User: The target is a bacterial protein with a cro/C1-type helix-turn-helix domain, and the binder is an antibody Fv.

Target: MKKRDLFAEMMQGIGEMEAHREGKITLRQYEVEERPAPEVSASEIVALRKKMHMSQQVFARRFRISTGTLRKWEQAKAKPNAQAAVLIRLVEQYPDMAERLAAI

Starting design: VH: QVQLLESGGGLVQPGGSLRLSCAASGFTPGILLESWVRQAPGKGLEWVSGILTGIGTTYYADSVKGRFTISRDNSKNTLYLQMNSLRAEDTAVYYCAREIDDDDPIHGFAYWGQGTLVTVSS VL: QSVLTQPPSASGTPGQRVTISCSGSSSNIGGYYVSWYQQLPGTAPKLLIYKNDERPSGVPDRFSGSKSGTSASLAISGLQSEDEADYYCSAWDFSLSALVFGGGTKLTVL

Computed backbone of the complex, before any changes:
Amino acid sequence: MKKRDLFAEMMQGIGEMEAHREGKITLRQYEVEERPAPEVSASEIVALRKKMHMSQQVFARRFRISTGTLRKWEQAKAKPNAQAAVLIRLVEQYPDMAERLAAI
Amino acid sequence: QVQLLESGGGLVQPGGSLRLSCAASGFTPGILLESWVRQAPGKGLEWVSGILTGIGTTYYADSVKGRFTISRDNSKNTLYLQMNSLRAEDTAVYYCAREIDDDDPIHGFAYWGQGTLVTVSS
Amino acid sequence: QSVLTQPPSASGTPGQRVTISCSGSSSNIGGYYVSWYQQLPGTAPKLLIYKNDERPSGVPDRFSGSKSGTSASLAISGLQSEDEADYYCSAWDFSLSALVFGGGTKLTVL
């Protein structure tokens, strides 16, 4: 059985605090805060689209993907990639983001 | 196999309250618009309020905002309309309705109950 | 005044074709699916057309729908006496965040 490596996690946290306090290195020499891609479930995608009153075709166009890809996401036959998941979360969190995506 | 059955209509005085119920059976789970649609005597259809099943997002016509509250008990598969501060112009047959099953939000109501009469009169 | 505008009445003789218009705006018909309903006296409405031009199972193909710009049309061909009813259009309105109905059209079969 493999446990979490608590020592490595603790040492990473300590090092980041020390470097920040000293003002001598940027976090991004090794990283800006680690942020794993958000996970977005099939049900969350359907809920967002339905709240927006969008067909699968319109929603897919707004995200610049095929309708077939969106259907697979909504059926849980595939998952959004990291970039798509971030975009879905942005549209979910900021009411005007769907219009901004359509404009670019 | 799909049924909607309204109840709770009746006679009430202006300023009064009434709660309508709509029992649903035979539906598959999903995110679909369920609504209350009313029809005053001799008049046309007026959409009153809607709720997205499964997620609970609600919508209201301007004429009823602040006075009516739509809700759903998912365990009983029952839609409610709480009507407060009733006015004579709220007199109507109230239908519950559910949109046709589709992956897209059609909001075309394929399923209707028989209606329940609400009369607001002094 | 209804958000969607329909003629208050229409008429035809058996066998003829009649059309009923529904006029809206870019915030509703121009950007959303149109549905049509038939309502016989004393009954709940019945869905005739959804997705602008699709018929639910059991609706005869003499009923058809179309949409152009911000207007929609219901056509009834081969008019029959049982088609005498009220007809309503509907669409979601994005400005109101609400479903809207037309005022209805009373169809008389002469």

Where is the site?

Model: It covers helical residues V46, A47, R49 to M52 and Q56, plus the loop from H53 to S55. Target residues are unprefixed, while H: and L: mark the antibody's heavy and light chains, each numbered sequentially. Every structure and outcome here is computed, not measured.

User: Each step mutates the best design so far, the reference. What does H:I31->E/H:L33->Y do?

Model: It is predicted to boost binding and becomes the reference. In CDR-H1, H:E31 gives up isoleucine's contact with V46 but still touches A47 and holds K50 through a backbone hydrogen bond. Where leucine made no lasting contact, H:Y33 lies against H53 and hydrogen-bonds to it and to K50's backbone. H:P105 also meets K50, while H:Y59 loses its bond to H53. Tyrosine's reach and hydroxyl plausibly help, though neither mutation is tested alone.

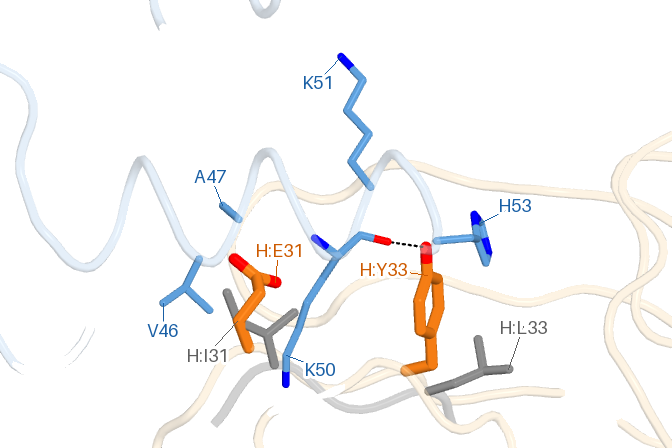
H:I31->E/H:L33->Y near V46, A47, K50, K51 and H53, with old side chains gray, new ones orange and target residues blue. Each close-up shows one of several predicted models, with close polar atoms joined by dashes; some don't hold up in repeat predictions, and the text doesn't count them.

User: What about H:Y33->S/H:E99->R?

Model: This ranks far lower, with no reliable bound structure. Serine is probably too short to bridge K50 and H53, and arginine in CDR-H3 puts a positive charge where glutamate grazed K50. Either could be responsible.

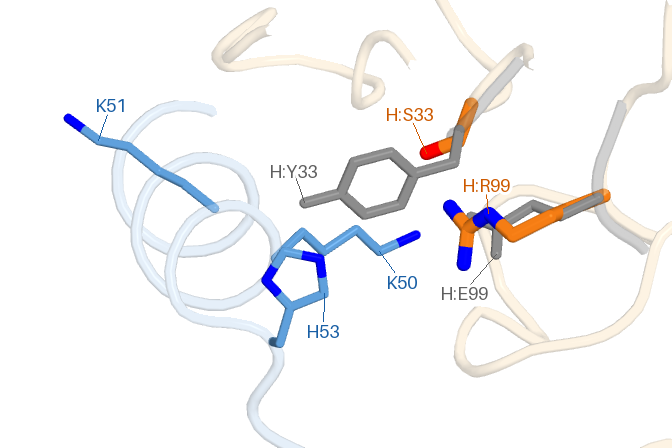
H:Y33->S/H:E99->R laid onto the reference pose, with K50, K51 and H53.

User: And H:D104->L/L:F94->S?

Model: Binding is predicted to diminish sharply, and the antibody's placement becomes uncertain. H:D104 in CDR-H3 forms a salt bridge with R49, touches S55 and hydrogen-bonds to Q56's backbone. Leucine's side chain can make neither polar interaction, and serine removes the CDR-L3 ring that rests against H53.

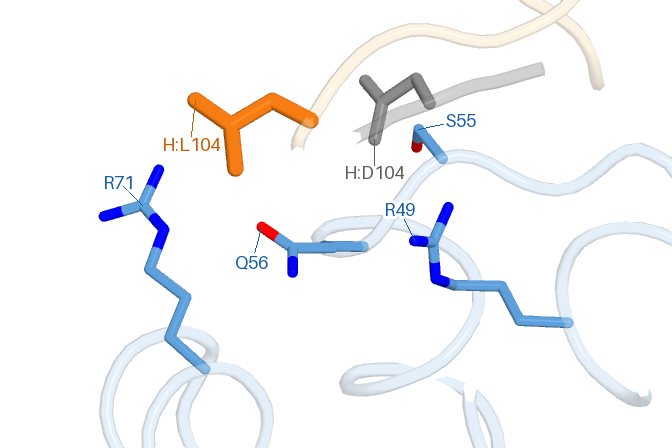
H:D104->L with R49, S55, Q56 and R71.

User: How does H:D102->S/H:D104->G fare?

Model: It is computed to be very unfavorable, leaving no trustworthy pose. H:D102 bonds to K50 through its backbone, which serine could in principle preserve. However, the pair strips negative charge from a loop facing a basic patch, and glycine cannot pair with R49.

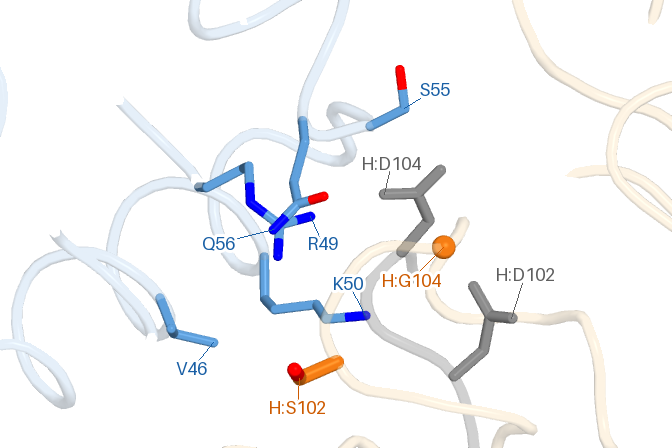
H:D102->S/H:D104->G with V46, R49, K50, S55 and Q56.

User: What happens with H:L32->R/H:G54->E/H:I106->T?

Model: The trio ranks higher and is carried forward, though the contacts do not explain why. H:R32 in CDR-H1 places a like charge beside K50, which leucine only brushed, and H:E31 loses touch with A47. The other positions, in CDR-H2 and CDR-H3, have no stable target contact before or after.

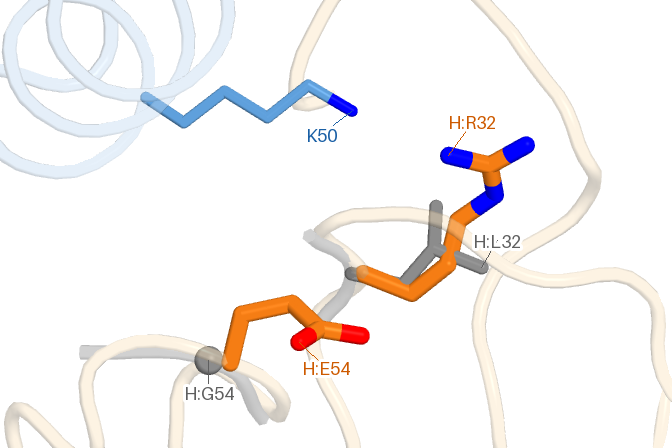
H:L32->R/H:G54->E with K50.

User: What about H:E34->M/L:Y33->N/L:L99->V?

Model: These are expected to hurt badly, so the reference stays. Only L:Y33, in CDR-L1, touched the target, skimming S55, and asparagine loses that. Elsewhere, H:E31 and H:R32 leave K50, while H:Y59 regains its bond to H53 and L:F94 meets the target's E99, suggesting a shifted interface.

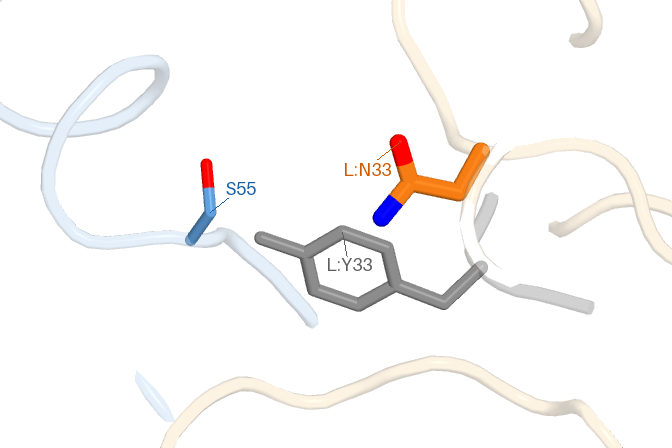
L:Y33->N with S55.

User: And just L:Y33->N/L:L99->V?

Model: The pair ranks lower, though less drastically. The light touch on S55 goes, as does L:F94's contact with H53, but CDR-H1 stays on K50. That points to H:E34->M as the source of the previous step's extra damage.

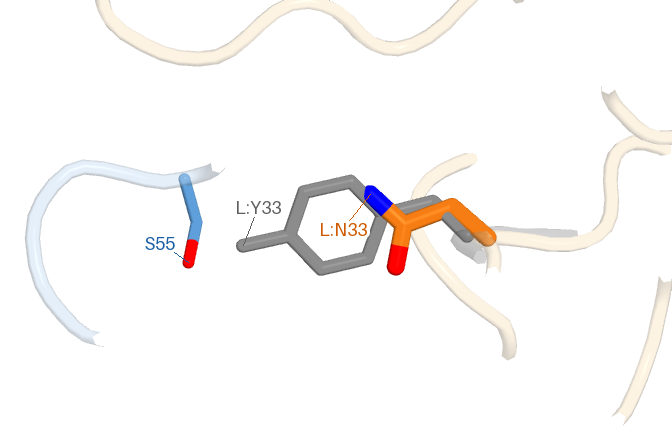
L:Y33->N beside S55.

User: How about H:E34->M/L:Y33->N?

Model: A large drop in binding is predicted. H:E31 and H:R32 again leave K50, and the S55 contact disappears. L:Y32 gains a hydrogen bond to M52's backbone and L:F94 reaches the target's E99, evidently without compensating.

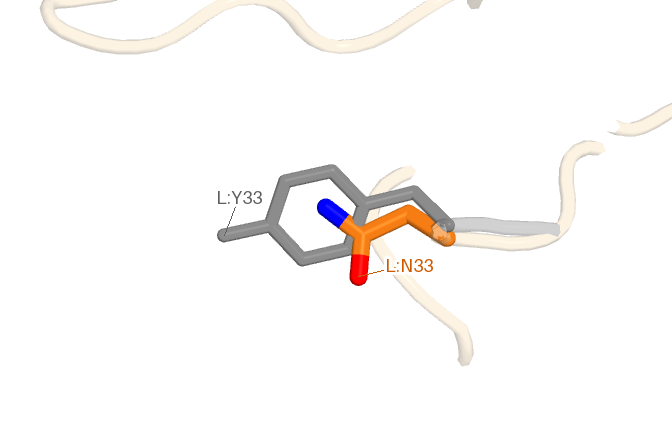
L:Y33->N, with the old binder laid onto the new pose and no target residue close enough to draw.

User: And H:E34->M/L:L99->V?

Model: This ranks far lower too. Neither position contacts the target steadily, yet H:E31 and H:R32 let go of K50, despite new contacts from H:Y59 to H53, H:D103 to K50 and L:F94 to the target's E99. Every variant with H:M34 shows this retreat, so the glutamate probably supports CDR-H1's position indirectly.

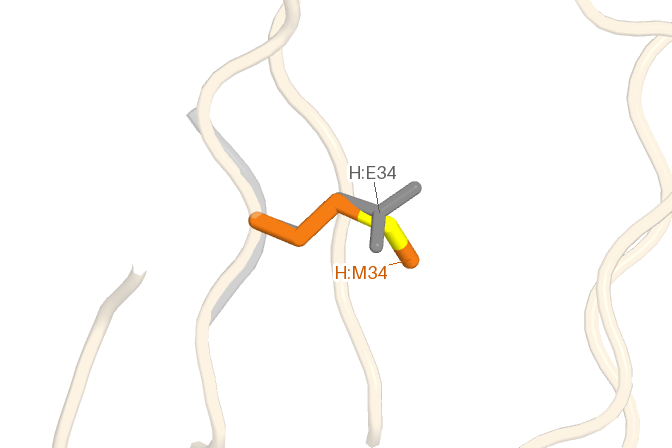
H:E34->M, with the old binder laid onto the new pose and no target residue close enough to draw.

User: What does L:Y33->N/L:N52->D do?

Model: It is computed to be strongly unfavorable, and no dependable complex emerges. L:N52 in CDR-L2 has no regular target contact, and L:Y33 only skims S55, so the contacts leave so large a loss unexplained.

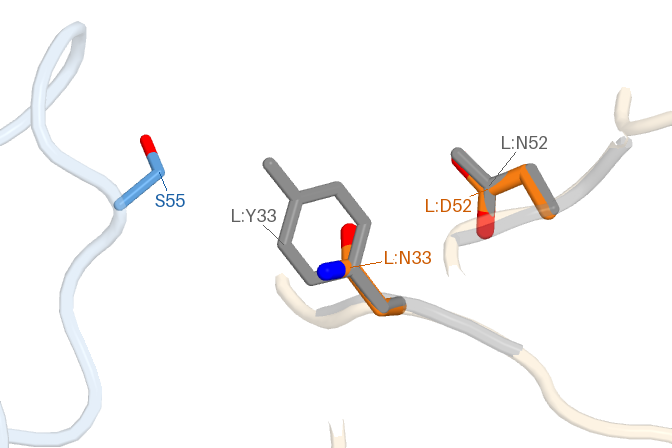
L:Y33->N/L:N52->D laid onto the reference pose, with S55.

User: What about H:H107->G/L:Y33->N?

Model: It is expected to hurt severely, with the binding mode unresolved. H:H107 in CDR-H3 both presses against H53 and hydrogen-bonds to it. Glycine removes that ring and may loosen the loop, although L:Y33->N could share the blame.

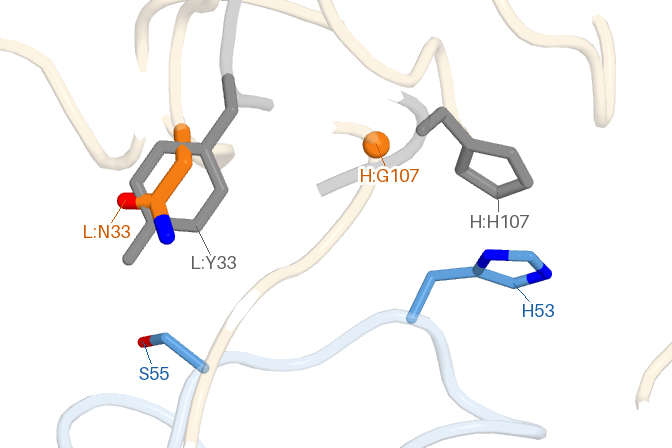
H:H107->G/L:Y33->N with H53 and S55.

User: And H:L52->H/H:Y59->F/H:H107->R?

Model: The design ranks much lower and has no convincing pose. In the reference's CDR-H2, H:L52 lies against K50 and K51, while H:Y59 touches H53 and hydrogen-bonds to K51's backbone. Histidine makes the leucine's position polar, phenylalanine lacks the hydroxyl, and arginine brings a flexible positive charge to H53. Their effects cannot be separated.

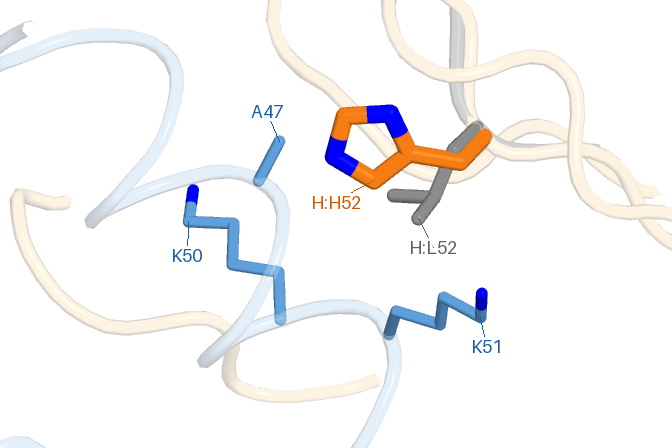
H:L52->H laid onto the reference pose, with A47, K50 and K51.

User: How does H:I55->S/H:D102->Q do?

Model: It is predicted to diminish binding greatly, and the complex cannot be placed reliably. H:I55 in CDR-H2 covers A47 and K51, a greasy contact that serine is probably too small and polar to supply. Glutamine also removes a negative charge near K50.

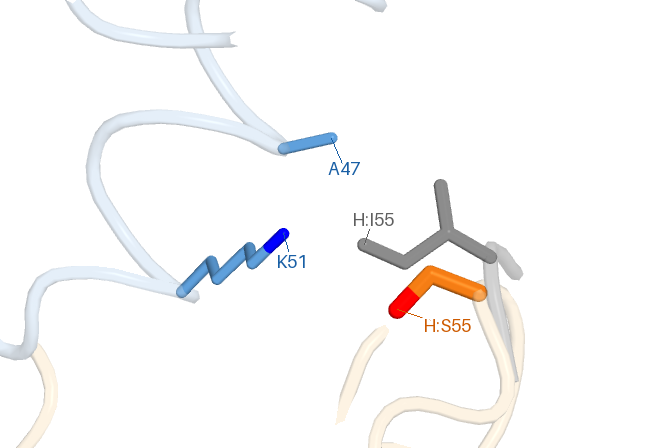
H:I55->S with A47 and K51.

User: What about L:N52->D/L:L99->V?

Model: This is expected to help, and it becomes the reference. Neither position, in CDR-L2 or CDR-L3, holds a target contact before or after, so the cause is unclear. Added negative charge may suit the basic site. Both mutations ranked lower when paired with L:Y33->N, which suggests that the tyrosine matters more than its faint contact implies.

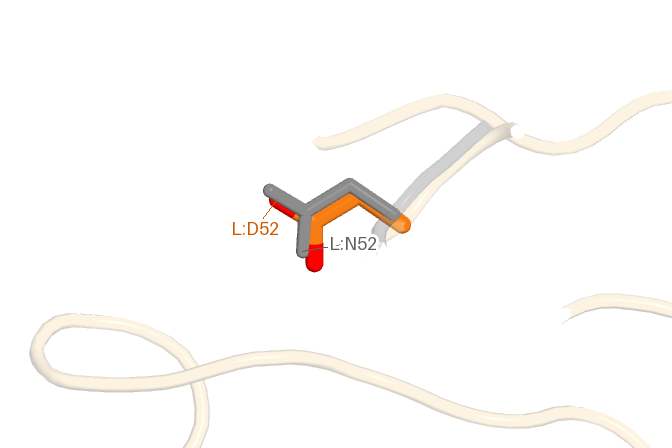
L:N52->D, with no target residue close enough to draw.

User: And H:D104->L/H:H107->R/L:Y32->F?

Model: The combination is computed to be highly unfavorable, without a credible pose. It removes the salt bridge to R49 and the histidine ring against H53. Phenylalanine could probably keep L:Y32's contacts with H53 and M54, so the CDR-H3 mutations are the likelier causes.

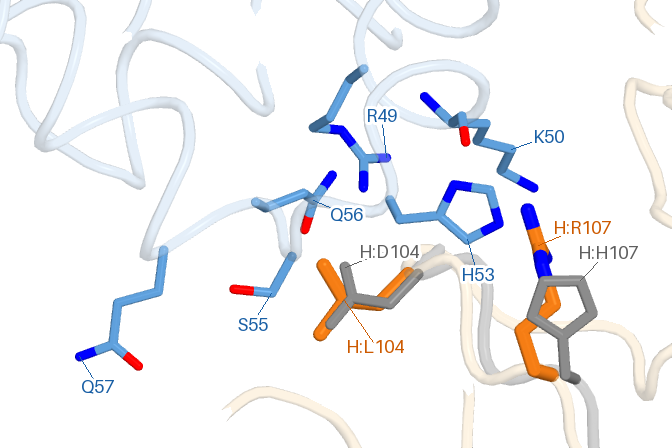
H:D104->L/H:H107->R laid onto the reference pose, with R49, K50, H53, S55, Q56 and Q57.

User: Which design is best overall?

Model: The one carrying H:I31->E/H:L32->R/H:L33->Y/H:G54->E/H:I106->T/L:N52->D/L:L99->V. It ranks far higher than the start, and its interface is predicted with confidence.

Final design: VH: QVQLLESGGGLVQPGGSLRLSCAASGFTPGERYESWVRQAPGKGLEWVSGILTEIGTTYYADSVKGRFTISRDNSKNTLYLQMNSLRAEDTAVYYCAREIDDDDPTHGFAYWGQGTLVTVSS VL: QSVLTQPPSASGTPGQRVTISCSGSSSNIGGYYVSWYQQLPGTAPKLLIYKDDERPSGVPDRFSGSKSGTSASLAISGLQSEDEADYYCSAWDFSLSAVVFGGGTKLTVL

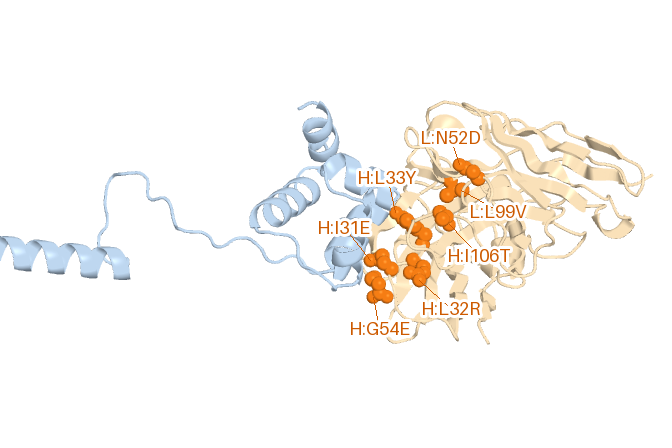
The whole final complex, with the target pale blue, the binder pale orange and side chains that differ from the start as orange spheres.

User: What does this target want from a binder?

Model: The predictions favor surrounding H53 with rings: H:Y33, H:Y59, H:P105, H:H107, L:Y32, L:W92 and L:F94, with H:Y33 and H:H107 also hydrogen-bonding to it. They favor an acidic CDR-H3, where H:D104 pairs with R49, and H:D102 and H:D103 make backbone bonds to K50 and R49. H:E31 and H:Y33 hold K50, while hydrophobic H:L52 and H:I55 cover K50, K51 and A47.

Keep H:E34 and L:Y33, despite their little direct contact. Avoid neutralizing H:D102 or H:D104, shrinking the rings around H53, replacing H:H107 with arginine, or making the hydrophobic CDR-H2 contacts polar. Because mutations always come in groups, these preferences are inferences rather than isolated effects.